# Design review of a minibinder against a Triticinae DUF1618 protein

The target was a DUF1618 domain-containing protein from Triticinae, and the sequence used may represent a single domain of it.

Target sequence: MDLMLWVDLACGILALDTSGLLLQRRPELRYGPLPDECQSPGNNGLARERCVGVSEGMVRFLEISNYERIRLWTLVDIGTGGWTLDHQLDLENLWDEDGFKAMGLPNDCPAVAFIHREHATMAYFFQESQLFHVDMSTGKFMDVQYFMMNNPPADYHSSRFVRPWKLPQSLFSG

Starting binder, 66 residues: GNRIKVKRLLSVERVDDEEGIRLEIELLLVDDDGEEFPVIWTQWDDGSATVDKPIDDENFYPLFIR

Modelled complex:
């Protein structure tokens, strides 16, 4: 399946199926709204709190709700915006993990980075120039990578595939 | 702030020439001032993608699923 998506983190996803172009079929845009409880029209500052990515061949939505909970959703039907909530993790439980405490970071809300392409329960976050990840199915803190960024964006996030900003290649070992 | 919406798909074309194999997708975007402007998103055969104009809306971004 060849899909091109345009994500609007406030409202939903537009999809274009390009697999029929060689058969001279005109592709159509389809719209899939985000879950109703996540609708935030007009909000323009969501890139720290949300991302949409592809993981294990499925469209996934990772978000931090009310600065309290991390939630991971999977899109099951783009035409109706059918999402299932697969995993939820309270930030308080994350902060209690020995691995998180060992990092010396404050108990603050991290920024959403991305979802691992090959392992859909692995969610990545930025905090204070560190990138760490969590297994959303167990709630376990996994590990941290330091990287130095001379001109970091004000909001580390996964939204910019055409910018020179790219995550370290070591994150995508396969 | 600045919010970008897709107003319309203008064209989709598969191109195979000396620069390589790619999809060229032209969208009409609209910003929160009502200004409409086209952009061309190019999806290259190696999985990379480029856009011909910067998009100044951190909430808006493309993904490609193969």
């Amino acid at each position: 399946m060849d899909l091109m998506l345009w994500v609007d983190l406030a409202c939903g996803i537009l999809a274009l199926d390009t697999s029929g172009l060689l058969l001279q079929r005109r592709p159509e845009l389809r719209y899939g709204p985000l879950p109703d409880e996540c609708q935030s029209p007009g909000n323009n500052g969501l890139a720290r709190e949300r991302c949409v990515g592809v993981s294990e061949g499925m469209v996934r939505f990772l978000e931090i709700s009310n600065y309290e909970r991390i939630r991971l959703w999977t899109l099951v039907d783009i035409g109706t915006g059918g999402w299932t909530l697969d995993h939820q993790l309270d930030l308080e439980n994350l902060w209690d993990e020995d691995g998180f405490k060992a990092m010396g970071l404050p108990n603050d809300c991290p920024a959403v980075a991305f979802i691992h392409r090959e392992h859909a329960t692995m969610a990545y976050f930025f905090q204070e120039s560190q990138l760490f990840h969590v297994d959303m199915s167990t709630g376990k803190f996994m590990d941290v990578q330091y990287f130095m960024m001379n001109n970091p964006p004000a909001d580390y996030h996964s939204s910019r595939f055409v910018r020179p900003w790219k995550l370290p290649q070591s994150l995508f070992s396969g | 702030g600045n919010r970008i919406k897709v107003k319309r798909l203008l064209s989709v074309e598969r191109v195979d020439d000396e620069e390589g194999i790619r999809l060229e997708i032209e969208l009409l975007l609209v910003d929160d001032d009502g200004e409409e402007f086209p952009v061309i998103w190019t999806q290259w055969d190696d999985g990379s993608a480029t856009v011909d104009k910067p998009i100044d809306d951190e909430n808006f971004y493309p993904l490609f699923i193969r």

The site centred on the target's N-terminal strand, Leu3 to Asp8. The binder's fifth strand paired with it through backbone hydrogen bonds, while the binder's first two strands covered a largely hydrophobic surface that included target Trp6, Leu14, Leu16 and Leu21.

All structures and binding effects described here were computed, and none was measured. Each variant was made from, and compared with, the best binder up to that point, called the working design. Every mutation was in the binder.

1. The Ile25Asn variant was predicted to associate with the target less readily than the starting design. Ile25, in the second strand, had rested against target Met4, Trp6 and Leu16. The variant could not be placed reliably, so its contacts were unknown, but a polar amide probably suited this hydrophobic patch poorly.

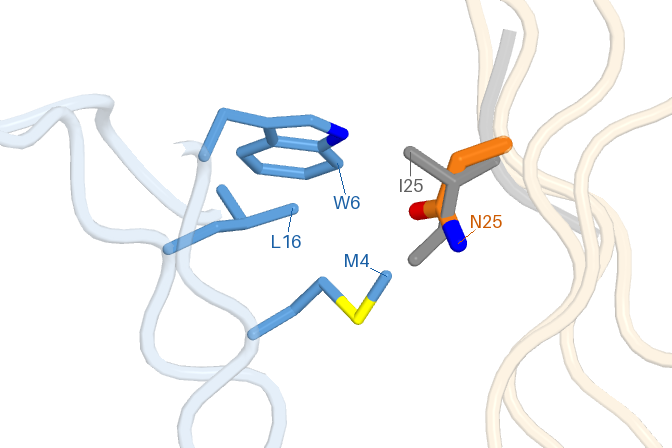
Ile25Asn overlaid on the earlier design's pose, with the old side chain gray, the new one orange, and target Met4, Trp6 and Leu16 blue. Each close-up shows one of several predicted models, with close polar atoms joined by dashes; a bond that most other predictions lack is treated as absent in the text.

2. In this binder, Ile65Val did not appreciably alter predicted binding. At the end of the fifth strand, valine preserved both the backbone hydrogen bond to target Leu3 and the packing against target Leu3, Leu5 and Val54. The smaller branched side chain seemed sufficient, although Ile65 stayed in the working design.

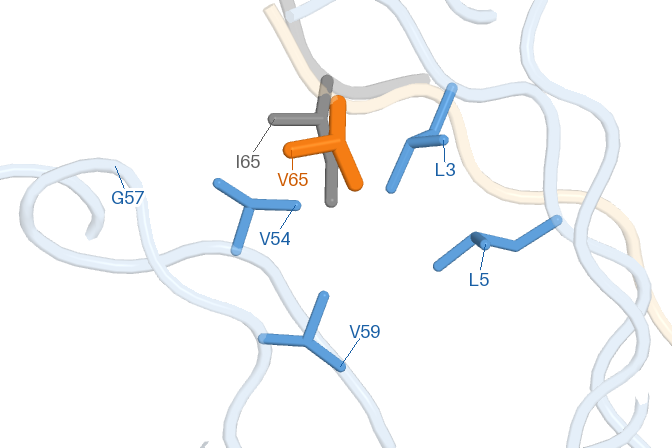
Ile65Val beside target Leu3, Leu5 and Val54.

3. As a result of Ile55Gln, predicted affinity decreased. Ile55 lay in a loop with no lasting target contact, and the variant gave no dependable model of the complex. Contacts did not explain the loss, though isoleucine may have supported the binder's own fold.

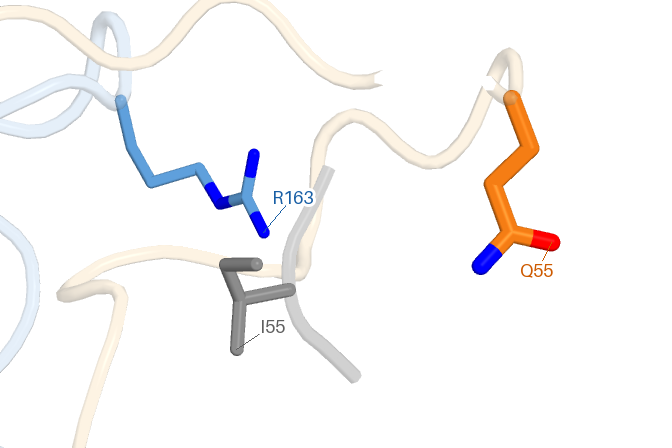
Ile55Gln overlaid on the earlier design's pose, near target Arg163.

4. Leu27Ile left the binder's predicted potency about the same and was not adopted. Leu27, in the second strand, had touched target Trp6. An equally hydrophobic isomer might have done likewise, but the variant's placement was too uncertain to tell.

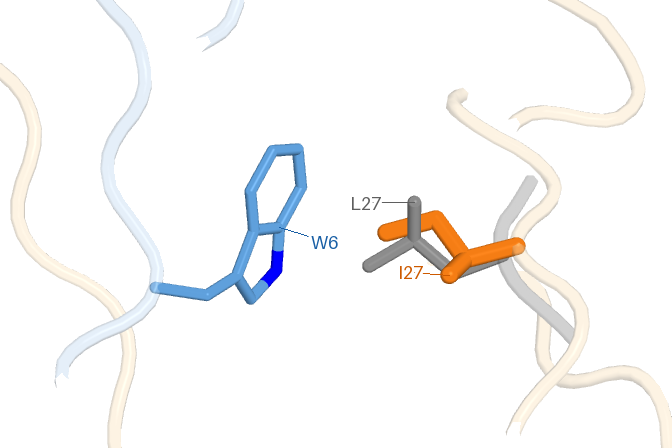
Leu27Ile beside target Trp6.

5. The Tyr61Asp variant was predicted to associate less readily than the working design. Tyr61, in the fifth strand, had paired with the backbone of target Val7, packed against target Val7, Leu9 and Ser159, and hydrogen-bonded to the backbone of target Val52. No reliable pose emerged for the variant, whose short, charged side chain was presumably a poor substitute for the ring.

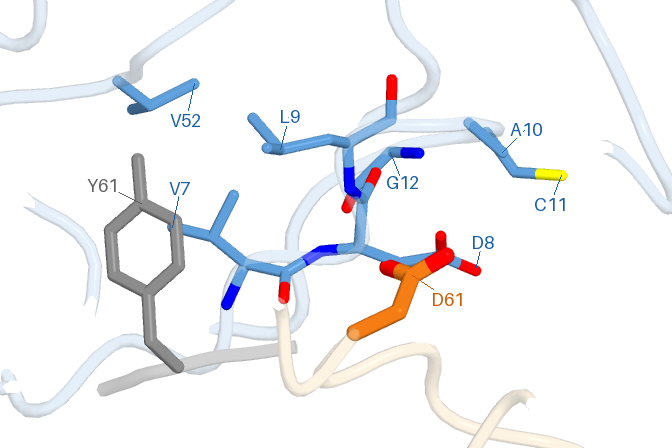
Tyr61Asp overlaid on the earlier design's pose, among target Val7, Asp8, Leu9 and Val52.

6. Arg3His made little difference to computed binding and was not kept. Arg3, in the N-terminal loop, had formed a salt bridge with target Asp8 and leaned on target Asn44. Histidine hydrogen-bonded to that same aspartate, which may have compensated for the lost contacts.

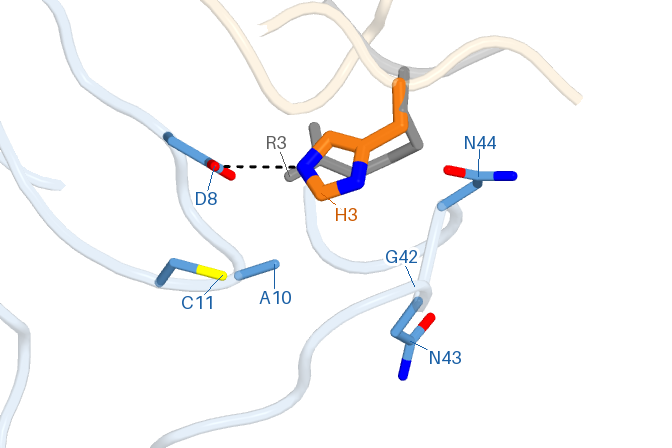
Arg3His near target Asp8, Gly42 and Asn44.

7. With Gln43Arg, predicted affinity increased greatly. Gln43, in the third strand, had only grazed target Met4, whereas arginine formed a salt bridge with target Asp2. A long, positive side chain appeared to suit this acidic edge of the site. Binder Arg3 also gained a hydrogen bond to the backbone of target Asn43. This variant became the working design.

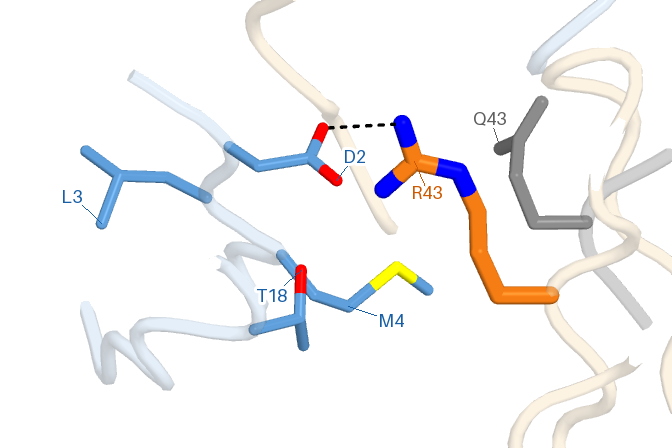
Gln43Arg with target Asp2, Leu3, Met4 and Thr18.

8. Val30Ile rendered the binder neither more nor less potent in the predictions. Neither side chain engaged the target steadily from this second-strand position. Binder Arg3 lost its hydrogen bond to target Asn43 at no evident cost, and Val30 was retained.

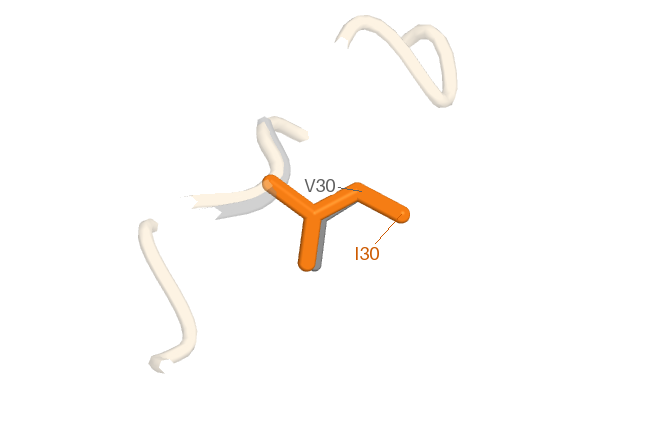
Val30Ile, with no target residue close enough to draw.

9. The Arg22Pro variant was predicted to associate far less readily than the working design. Arg22 had made no persistent target contact, and the variant's binding mode was unresolved. Proline lacks a backbone amide hydrogen and restricts backbone geometry, so it probably disturbed the second strand, which carried the binder's contact residues Leu23, Ile25 and Leu27.

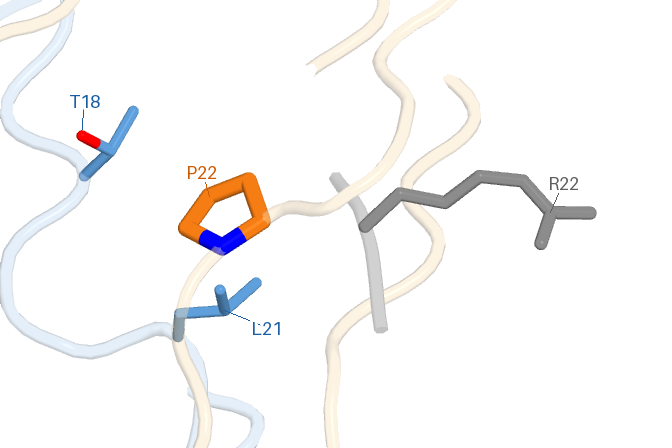
Arg22Pro overlaid on the earlier design's pose, near target Thr18 and Leu21.

10. Phe64Ser boosted predicted binding and was carried forward. At this fifth-strand position, both residues merely brushed target Leu3, Met4 and Val54, so direct contacts did not account for the gain. Elsewhere, binder Arg43 gained packing against target Met4 and binder Leu9 against target Pro27, while binder Arg3 lost its bond to target Asn43. Removing a bulky, little-used ring may have let the surfaces settle together.

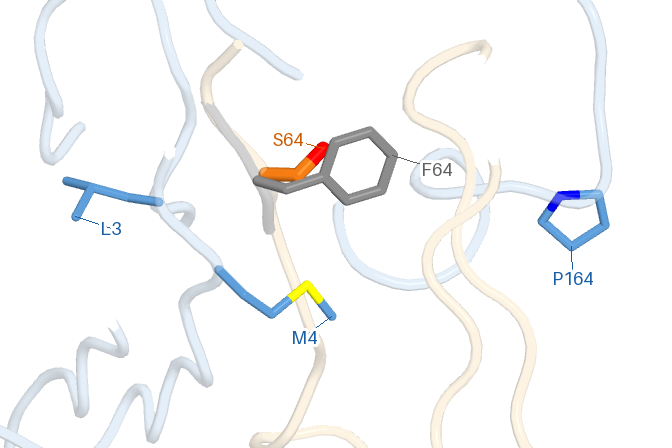
Phe64Ser beside target Leu3, Met4 and Pro164.

11. As a result of Arg3Ala, computed affinity fell sharply. In the working design, Arg3 lay against target Gly42 and Asn44, whereas alanine held no steady contact. A salt bridge from binder Arg66 to target Asp2 also disappeared. Given the earlier tolerance of histidine, position 3 seemed to need a polar side chain large enough to reach the target.

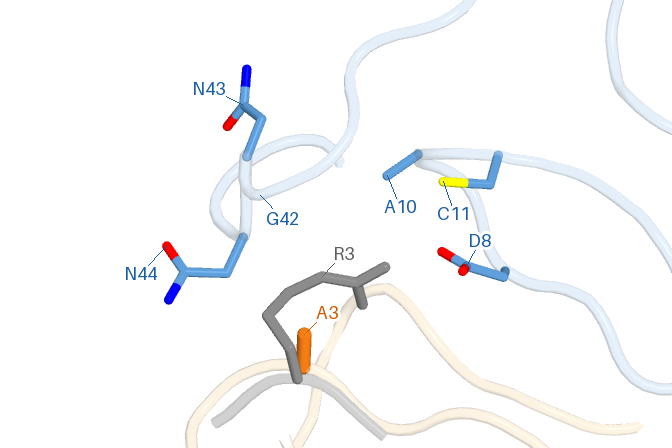
Arg3Ala near target Asp8, Gly42 and Asn44.

12. Arg43Lys left predicted potency essentially unchanged, and Arg43 stayed. Lysine gave up arginine's salt bridge to target Asp2 and its packing on target Met4, but kept a hydrogen bond to target Thr18, packed against it, and bonded to the backbone of target Leu3. Binder Trp41 and Ala49 picked up contact with target Met4, while binder Arg66 lost its salt bridge. A long cation apparently had more than one way to serve here.

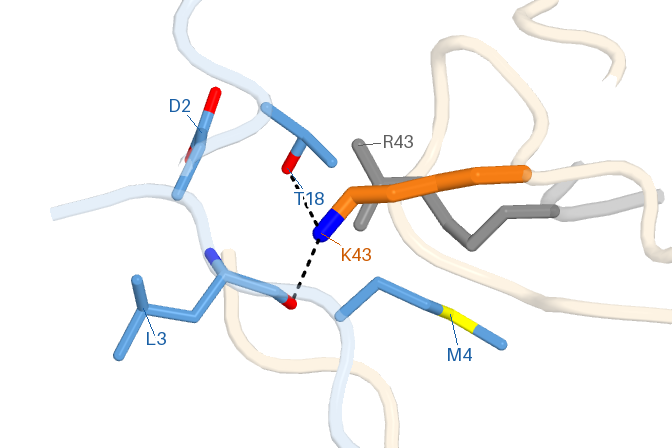
Arg43Lys with target Asp2, Leu3, Met4 and Thr18.

13. The Ile65Arg variant was predicted to associate far less readily than the working design. Arginine still touched target Leu3 and Val54 and added a hydrogen bond to the backbone of target Gly57. However, it lost the packing on target Leu5 and the backbone pairing with target Leu3, which suggested that the end of the strand had loosened.

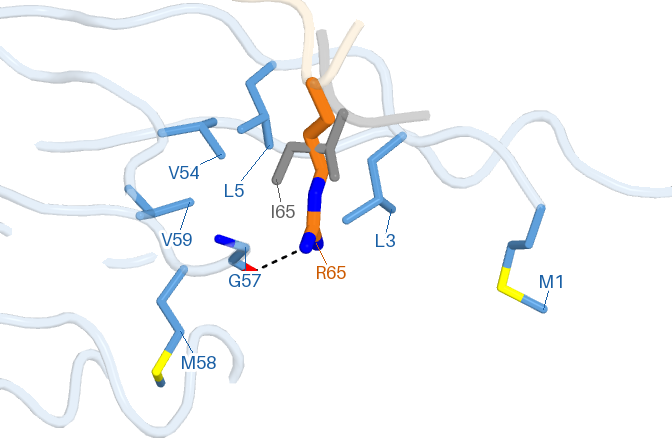
Ile65Arg among target Leu3, Leu5, Val54 and Gly57.

14. In this binder, Leu63Phe reduced predicted binding. Phenylalanine kept this fifth-strand position's backbone bond to target Leu5 and its packing on target Leu5, Val7, Val52 and Gly53, and extended to target Val54 and Val59. Binder Leu9 and Pro62 gained packing too, although binder Arg66 lost its salt bridge. The contacts gave no clear explanation, but the ring may have crowded a space that fitted leucine.

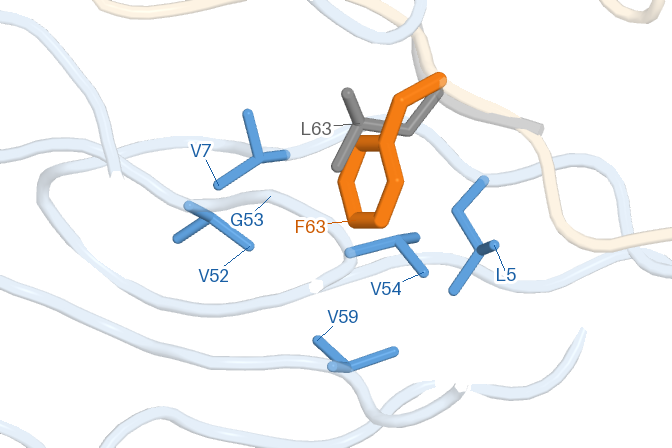
Leu63Phe among target Leu5, Val7, Val52, Val54 and Val59.

15. With Ile65Phe, modelled affinity decreased. The ring retained isoleucine's packing partners and also reached target Val59, but the backbone hydrogen bond to target Leu3 was lost, as it had been with arginine. Extra hydrophobic contact apparently could not make up for incomplete strand pairing.

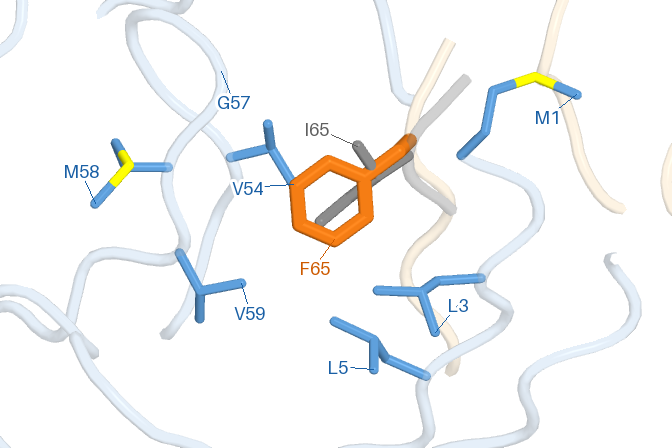
Ile65Phe among target Leu3, Leu5, Val54 and Val59.

16. Ala49Ile rendered the binder more potent in the predictions and joined the working design. Ala49, in the fourth strand, had scarcely reached target Met4, whereas isoleucine packed against it, plausibly filling a hydrophobic gap. Binder Tyr61 also gained contact with target Arg163, and binder Ser64 bonded to the backbone of target Leu3. Binder Leu9 exchanged target Pro27 for Leu16, and binder Arg66 lost its salt bridge.

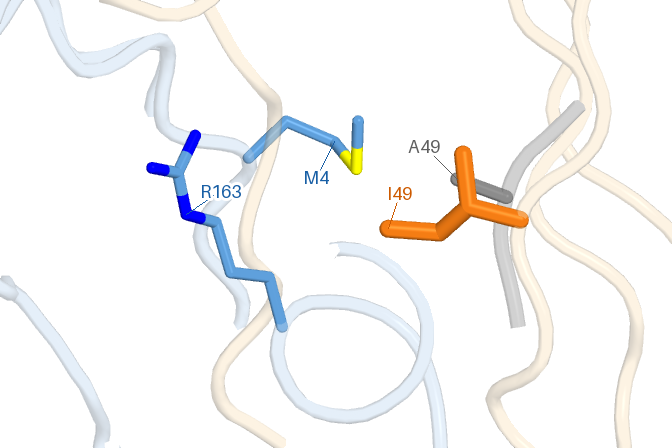
Ala49Ile with target Met4 and Arg163.

17. The Ile65Lys variant was predicted to associate about as readily as the working design and was not adopted. Like arginine, lysine lost contact with target Leu5 and bonded to the backbone of target Gly57, but it preserved the backbone pairing with target Leu3. That pairing best separated the tolerated substitutions here from the harmful ones. The inference was tentative, because Ile49 was now present and other contacts shifted, including a regained salt bridge from binder Arg3 to target Asp8.

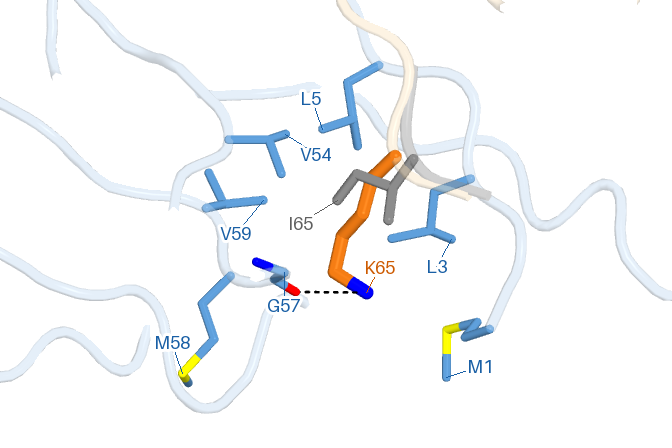
Ile65Lys among target Leu3, Leu5, Val54 and Gly57.

18. Tyr61Asn greatly reduced predicted binding. Asparagine maintained the backbone pairing with target Val7 but lost tyrosine's packing on target Val7, Leu9 and Arg163 and its hydrogen bond to target Val52. Some contacts elsewhere went too, including that of binder Arg43 with target Met4. Together with Tyr61Asp, this suggested that the position depended on the tyrosine side chain and that strand pairing alone was insufficient.

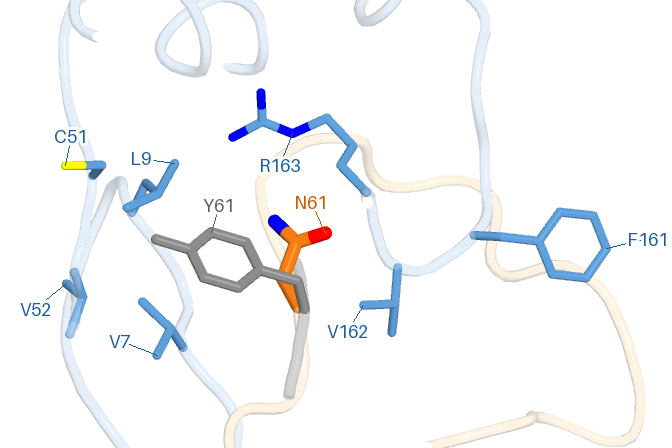
Tyr61Asn among target Val7, Leu9, Val52 and Arg163.

The best design overall was variant 16, which carried Gln43Arg/Ala49Ile/Phe64Ser. Its interface was modelled with confidence, and it was predicted to bind far better than the starting design.

Final sequence: GNRIKVKRLLSVERVDDEEGIRLEIELLLVDDDGEEFPVIWTRWDDGSITVDKPIDDENFYPLSIR

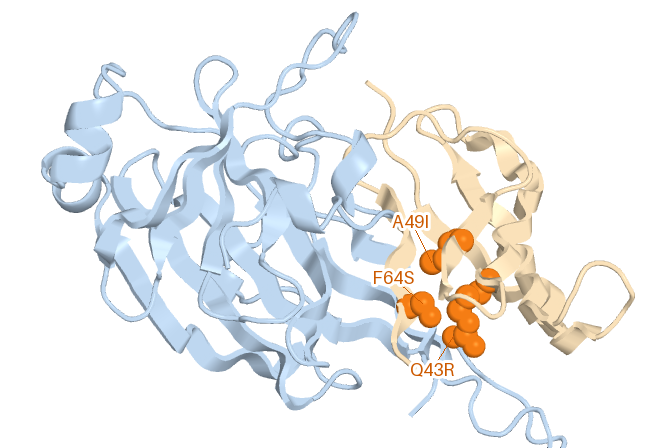
The whole final complex, with the target pale blue, the binder pale orange and the side chains of Gln43Arg/Ala49Ile/Phe64Ser as orange spheres.

Overall, the predictions favored a binder whose positions 59, 61, 63 and 65 paired backbone to backbone with target Leu9, Val7, Leu5 and Leu3. Along that stretch they preferred tyrosine at 61, leucine at 63, serine over phenylalanine at 64, and a residue at 65 that preserved the pairing, as isoleucine, valine and lysine did. Around it, they favored hydrophobic isoleucines at 25 and 49 against target Met4, arginine or lysine at 43 near target Asp2 and Thr18, and a polar residue with some reach, such as arginine or histidine, at 3.

The predictions argued against short polar residues at binder positions 25 and 61, alanine at 3, phenylalanine at 63 or 65, and arginine at 65. Away from the direct contacts, they favored keeping isoleucine at 55 and avoiding proline at 22, in the strand that held the binder's hydrophobic side chains against target Trp6.